# Nanobody mutations against a Glycomyces tetratricopeptide repeat protein

Target, a tetratricopeptide repeat protein from Glycomyces: MRYENITDDQIAAFIDSDARPRQIPEETRRLRDAEEMLALKDPLGALQFLAPLLRDHPDHPDVMLVAARAYFKSAQLNRALELTEKMVEANPADFYARLLLGRTLQRMGRAEEARGHLRMVNEIAE

Starting nanobody, numbered sequentially along its chain: EVQLVESGGGLVQPGGSLRLSCAASGFSIGVYAMSWVRQAPGKGLEWIGRIDRDGSTNYNPSLESLVTISRDNSKNTLYLQMNSLRAEDTATYYCARILQSFSNSPSIFHYWGQGTTVTVSS

Backbone model:
Amino acid sequence: MRYENITDDQIAAFIDSDARPRQIPEETRRLRDAEEMLALKDPLGALQFLAPLLRDHPDHPDVMLVAARAYFKSAQLNRALELTEKMVEANPADFYARLLLGRTLQRMGRAEEARGHLRMVNEIAE
Amino acid sequence: EVQLVESGGGLVQPGGSLRLSCAASGFSIGVYAMSWVRQAPGKGLEWIGRIDRDGSTNYNPSLESLVTISRDNSKNTLYLQMNSLRAEDTATYYCARILQSFSNSPSIFHYWGQGTTVTVSS
Repeated sequence: MRYENITDDQIAAFIDSDARPRQIPEETRRLRDAEEMLALKDPLGALQFLAPLLRDHPDHPDVMLVAARAYFKSAQLNRALELTEKMVEANPADFYARLLLGRTLQRMGRAEEARGHLRMVNEIAE
Repeated sequence: EVQLVESGGGLVQPGGSLRLSCAASGFSIGVYAMSWVRQAPGKGLEWIGRIDRDGSTNYNPSLESLVTISRDNSKNTLYLQMNSLRAEDTATYYCARILQSFSNSPSIFHYWGQGTTVTVSS
């Protein structure tokens, strides 16, 4: 997991610095499970965990990013495009969303549109 | 994937200053709230502060006069400036990405770096 140099007990202690220990919220658990499915190369499995999050929290930045990656990796390119366009519109400087947008356009055969987005990513990353 | 890599730690003398860096990859640092935490040897984790998406900062009140959190979105890097360092500031310092809470749920730390060690020794 992305916190492998911190133990599970230490992560639980950081859930909320002002709150008493609580169960990890269901939405958070689903998001972690979706990310784990992506790490296991199972983007369709990830989308199953994401489905309630996409329904109930369609504008949540973490949900949108994981879902866009899952759609991209499962070759659901129209859905990946829709999400990445939404993410870039919400934050034009979100270069990771723009990278995924550009790669999605490339896979759809829309190379001219992709070039503009990918050039902007290179400028930000440089 | 998502990675956070802290750097800038080392040996400093008491009264000195140090700036730590946290290089992010796999996401755009300005889209998420970010936090710094530390762990002194043999102690529990201590929250230092956070910077929210809009750039506003909030600090642990006991550290507020000694630390400043900032970021450079063009370099995808989070910073922790520490001043007037003392022996009790000896710790491993971690940066973390905060998961935006769903509704009224508490925020949690979603991704963590491996840490950078600061030793304050006279």

All structures and binding outcomes here are computed predictions, not laboratory measurements.

## Polar contacts in CDR1 and CDR3

Q: Would swapping the starting design for the S28I/I108W candidate improve predicted binding?

A: No, it is a large setback. Binder S28, in CDR1, hydrogen-bonds to target D94 and the backbone of F95 and Y96, while binder I108, in CDR3, rests against target T28. The candidate cannot be placed reliably on the target. Isoleucine lacks serine's hydroxyl and tryptophan needs more room, so either mutation could be responsible.

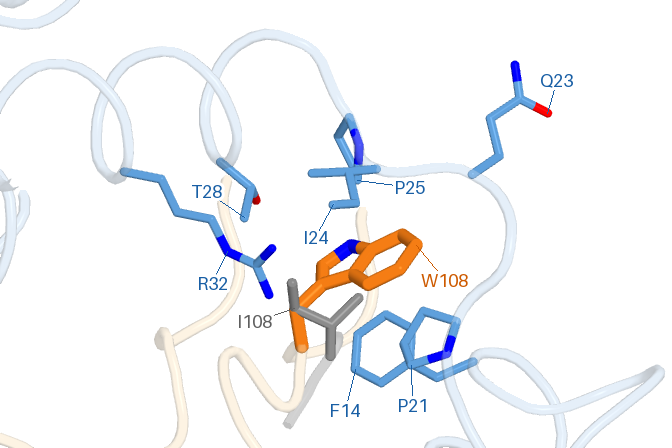
Binder mutation I108W, with the old side chain gray, the new one orange, and target residues including F14, P25 and T28 blue. Throughout, dashed lines are the polar contacts of just the one model drawn; the text counts only contacts that most of the models share.

Q: What is the predicted binding outcome of Q100L?

A: A reduction. In CDR3, binder Q100 lies against target H60 and P61, and its backbone hydrogen-bonds to H60. Leucine could keep that bond, so the polar side chain may matter too, but the candidate's pose is too uncertain to show why.

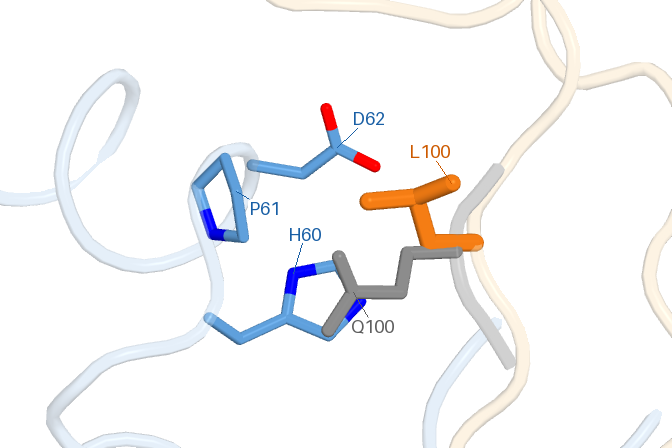
Binder mutation Q100L beside target H60, P61 and D62.

Q: With R97D/Y111N, would the binder be expected to hold the target more firmly?

A: No, less firmly. At the two ends of CDR3, binder R97 forms a salt bridge with target D62, and binder Y111 touches and hydrogen-bonds to target E35. No dependable pose emerges for the candidate. Aspartate may repel D62 and the shorter asparagine may not reach E35, though their effects cannot be separated.

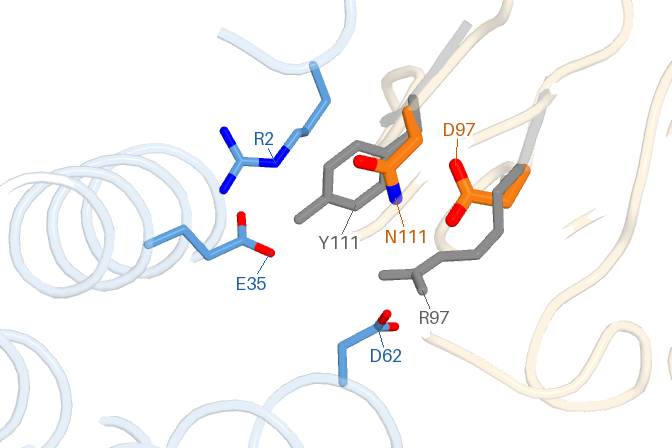
R97D/Y111N laid onto the earlier design's pose, with target R2, E35 and D62.

Q: Could S28F give the binder a tighter modelled hold?

A: No, a looser one, and its position on the target is unclear. Phenylalanine cannot reproduce serine's side-chain hydrogen bonding around target D94, F95 and Y96. Both candidates with a larger hydrophobic residue at binder position 28 lose ground, suggesting that this spot suits a small polar one.

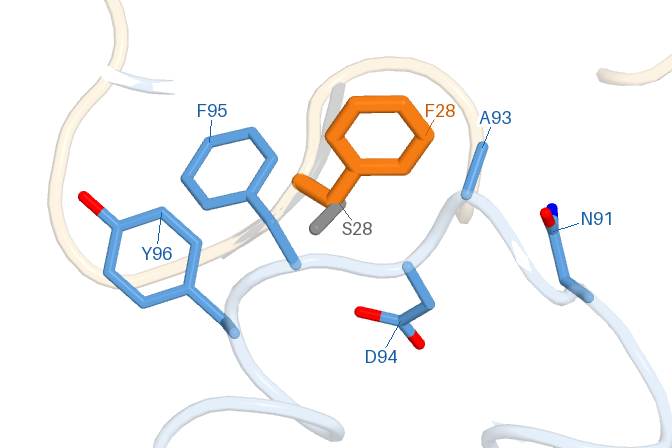
S28F laid onto the earlier design's pose, near target D94, F95 and Y96.

## Around target H60 and P61

Q: How is Y32F predicted to fare against the running best?

A: It fares better. Binder Y32, in CDR1, sits against target P61 and D62. F32 keeps both contacts and adds target L65, so removing the hydroxyl plausibly lets the ring settle against a nonpolar patch. Y32F is carried forward in the new running best.

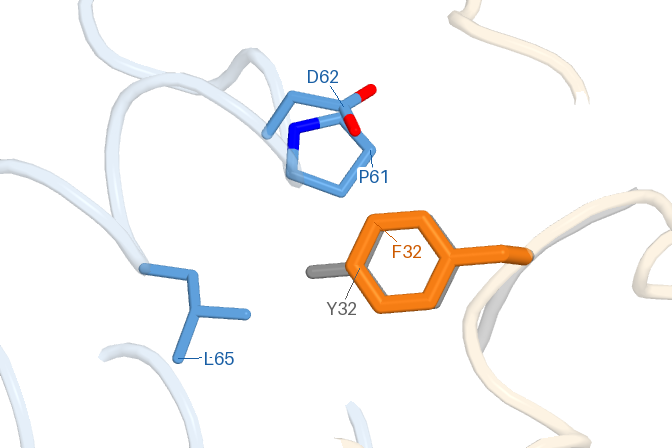
Binder mutation Y32F with target P61, D62 and L65.

Q: What is the call on R53K: keep, cut, or indifferent?

A: Indifferent; predicted binding is about flat. Binder R53, in CDR2, only grazes target P61, and lysine makes no lasting contact. The charge is preserved and there seems little contact to lose. The running best retains R53.

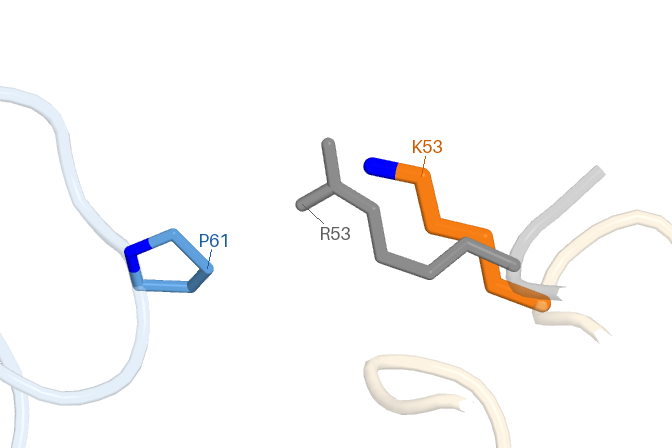
Binder mutation R53K with target P61.

Q: Would trading the running best for F102H improve computed binding?

A: No, it is a large setback. Binder F102, in CDR3, nestles among target E27, L53, H57, H60 and V63. Histidine is smaller and more polar, and probably fills this partly hydrophobic pocket poorly, although there is no trustworthy pose to confirm it.

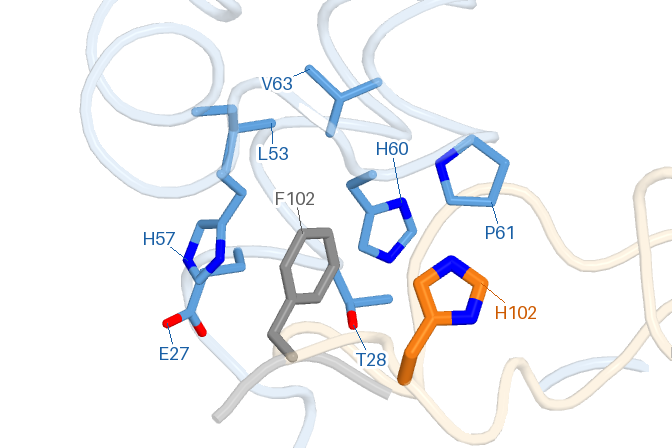
F102H laid onto the earlier design's pose, among target residues including L53, H57, H60 and V63.

Q: What binding outcome is expected for F102Y/S107A?

A: A large reduction, with no well-defined pose. Binder S107, also in CDR3, has no consistent target contact, so suspicion falls on position 102, where tyrosine's hydroxyl may crowd the pocket by target H57, H60 and V63. That would fit the F102H result, but neither mutation in this pair is tested alone.

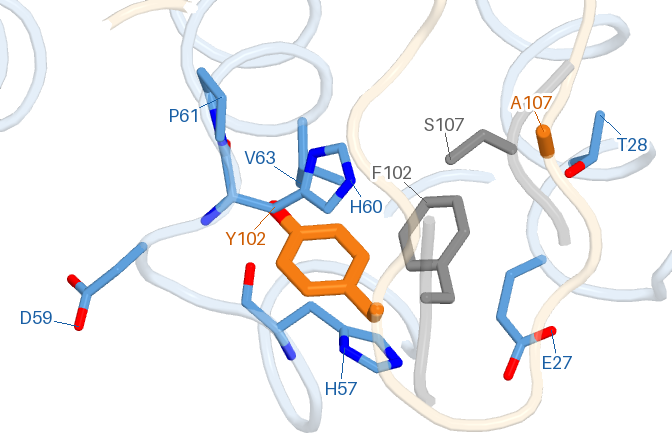
F102Y/S107A laid onto the earlier design's pose, near target E27, H57, H60 and V63.

## The CDR1 rim and the flanks of CDR3

Q: If the binder carried G30N/H110M, would its predicted hold be firmer?

A: Yes, firmer. In CDR1, binder G30 brushes target N91, and N30 extends that light touch to target A93 and D94. In CDR3, binder H110 contacts target L31 and hydrogen-bonds to E35, whereas M110 lies against target I6 and makes a backbone-to-backbone hydrogen bond with E4.

The pose shifts: binder F109 gains target P25 and T28, while binder I108 leaves T28. Flexible, nonpolar methionine may suit this surface, but neither mutation can take sole credit. Both join Y32F in the running best.

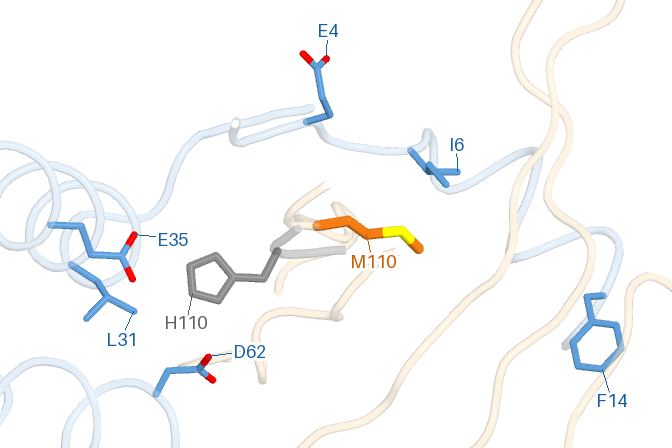
Binder mutation H110M with target residues including E4, I6, L31 and E35.

Q: Could V31L tighten the predicted hold on the target?

A: No, the hold is much looser. Binder V31, in CDR1, touches target D94, and leucine reaches target N91 as well. The binder shifts, bringing its L45, S105 and I108 against target I11, P25 and T28, respectively. However, binder E1 loses a salt bridge with target R69, and binder F109 leaves P25 and T28. The extra bulk may force a poorer fit, though these contacts do not clearly explain so large a drop.

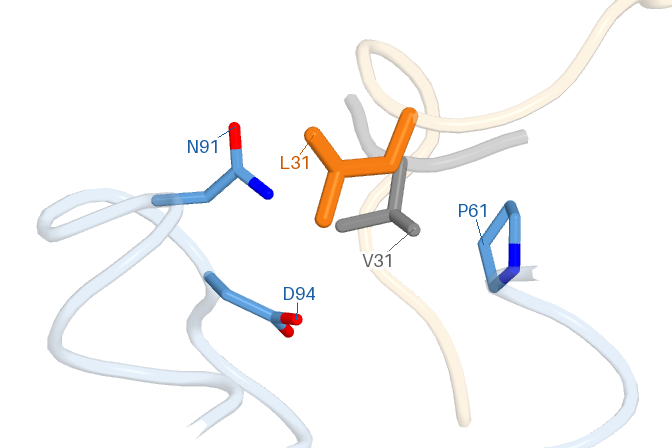
Binder mutation V31L with target P61, N91 and D94.

Q: Briefly, how does N30G/Q100L compare with the running best in predicted binding?

A: It fares worse. Back as glycine, binder residue 30 skims only target N91. Binder L100 keeps the backbone hydrogen bonds that Q100 makes to target H60 and D62, and still touches P61, but trades packing against H60 for target Y3.

As the pose moves, binder I98 gains target I6, binder W112 gains target I15, and binder E1 loses its bridge to target R69. Q100L also loses ground alone, so it probably contributes here, leaving the value of N30 unresolved.

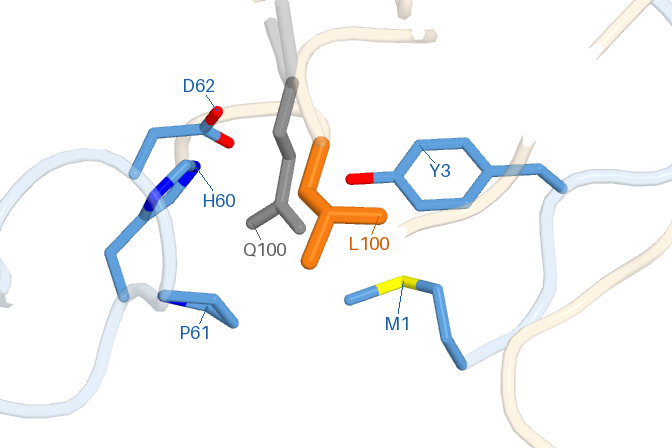
Binder mutation Q100L with target residues including Y3, H60, P61 and D62.

Q: Keep, cut, or indifferent: what is the call on I98E/I108E?

A: Keep; predicted binding improves. In CDR3, binder I98 has no stable target contact, and E98 only grazes target D62. Binder I108 has a backbone-to-backbone hydrogen bond with target I6 in the running best, whereas E108 rests on target P25.

The pose shifts so that binder L45 meets target Q10, and binder M110 meets target L31 and R32. Binder E1, F102 and F109 lose target R69, L53 and P25, respectively. Neither glutamate forms a salt bridge with the target, so the gain may come from the overall repositioning. Both mutations are carried forward.

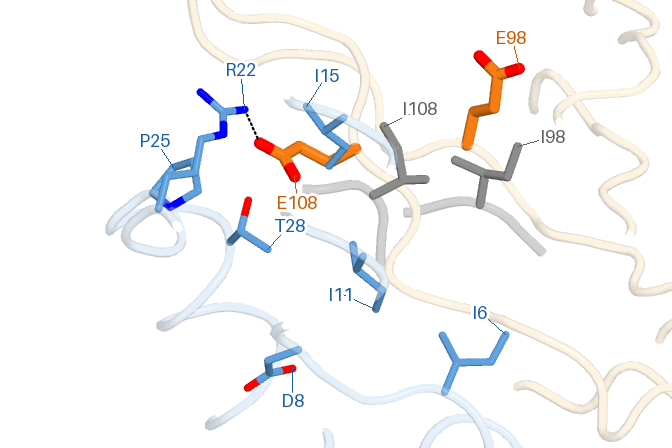
Binder mutations I98E/I108E with target residues including I6, R22, P25 and T28.

## The target's N-terminal region

Q: Would replacing the running best with S107I improve modelled binding?

A: No, it is a lateral change. Binder S107 lightly touches target I15, while isoleucine settles against target I6. In the shifted pose, the binder's framework gives up contacts: L45 leaves target Q10, and Y94 and W112 leave target I6. Gain and loss may cancel, and S107 stays.

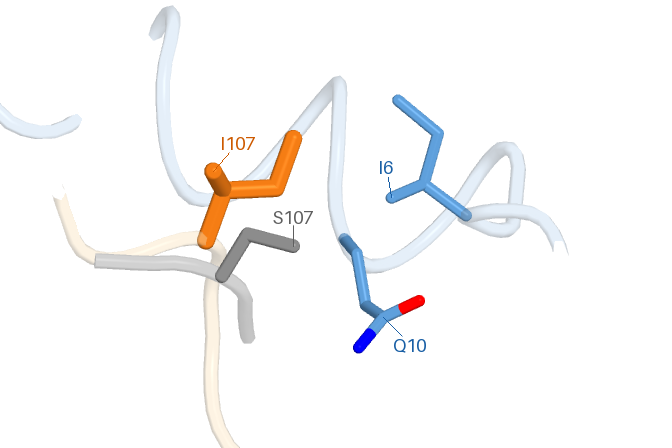
Binder mutation S107I with target I6 and Q10.

Q: What is the computed binding outcome of S107I/F109L?

A: No meaningful shift. Binder S107 grazes target I15 and binder F109 lies against target F14, but neither replacement holds a contact. The pose moves, taking binder L45 off target Q10 and F14, and binder Y94 off target I6. Since S107I alone is also about neutral, the F109 ring appears dispensable here. Neither mutation is carried forward.

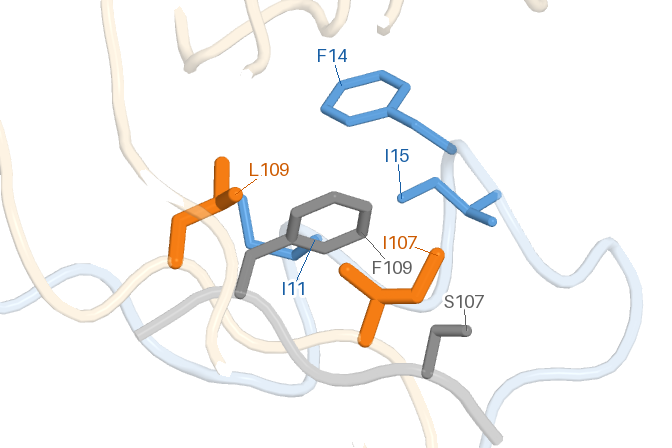
Binder mutations S107I/F109L with target I11, F14 and I15.

## The target patch from H60 to L65

Q: Given F32K/S101Q, would the binder be predicted to hold on more firmly?

A: No, far less firmly. Binder F32 covers target P61, D62 and L65, while binder S101, in CDR3, just brushes target H60. The candidate has no reliable pose. Lysine could in principle pair with D62, but losing the ring's packing may cost more, and the larger glutamine may also contribute.

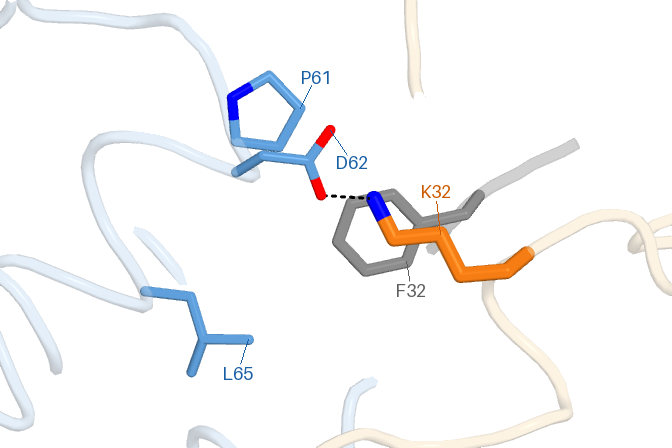
Binder mutation F32K with target P61, D62 and L65.

## The whole interface

The overall best design carries G30N/Y32F/I98E/I108E/H110M. It is predicted to bind far better than the start, with moderate confidence in its modelled interface.

Its sequence: EVQLVESGGGLVQPGGSLRLSCAASGFSINVFAMSWVRQAPGKGLEWIGRIDRDGSTNYNPSLESLVTISRDNSKNTLYLQMNSLRAEDTATYYCARELQSFSNSPSEFMYWGQGTTVTVSS

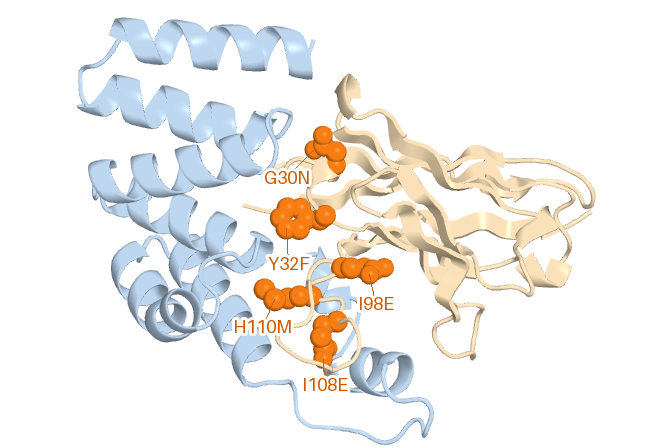
The whole final complex, with the target pale blue, the binder pale orange, and side chains that differ from the start as orange spheres.

In the binder's CDR1, the predictions favor a small hydrogen-bonding serine at 28 and a compact valine at 31, both beside target D94, and phenylalanine at 32 against target P61, D62 and L65. In CDR3, they favor glutamine at 100 beside target H60, and phenylalanine at 102 in the pocket by target H57, H60 and V63. Positively charged R97 and hydrogen-bonding Y111, tested only together, complement target D62 and E35. Hydrophobic framework residues V37, L45 and W47 cover target F14, although no candidate varies them.

The predictions also favor two pairs in the binder, N30 with M110 and E98 with E108, without showing which member matters more. Binder positions 53, 107 and 109 tolerate some change. They disfavor larger hydrophobic residues at 28 and 31, leucine at 100 and histidine at 102, and, on the weaker evidence of paired mutations, tyrosine at 102, lysine at 32 and a reversed charge at 97.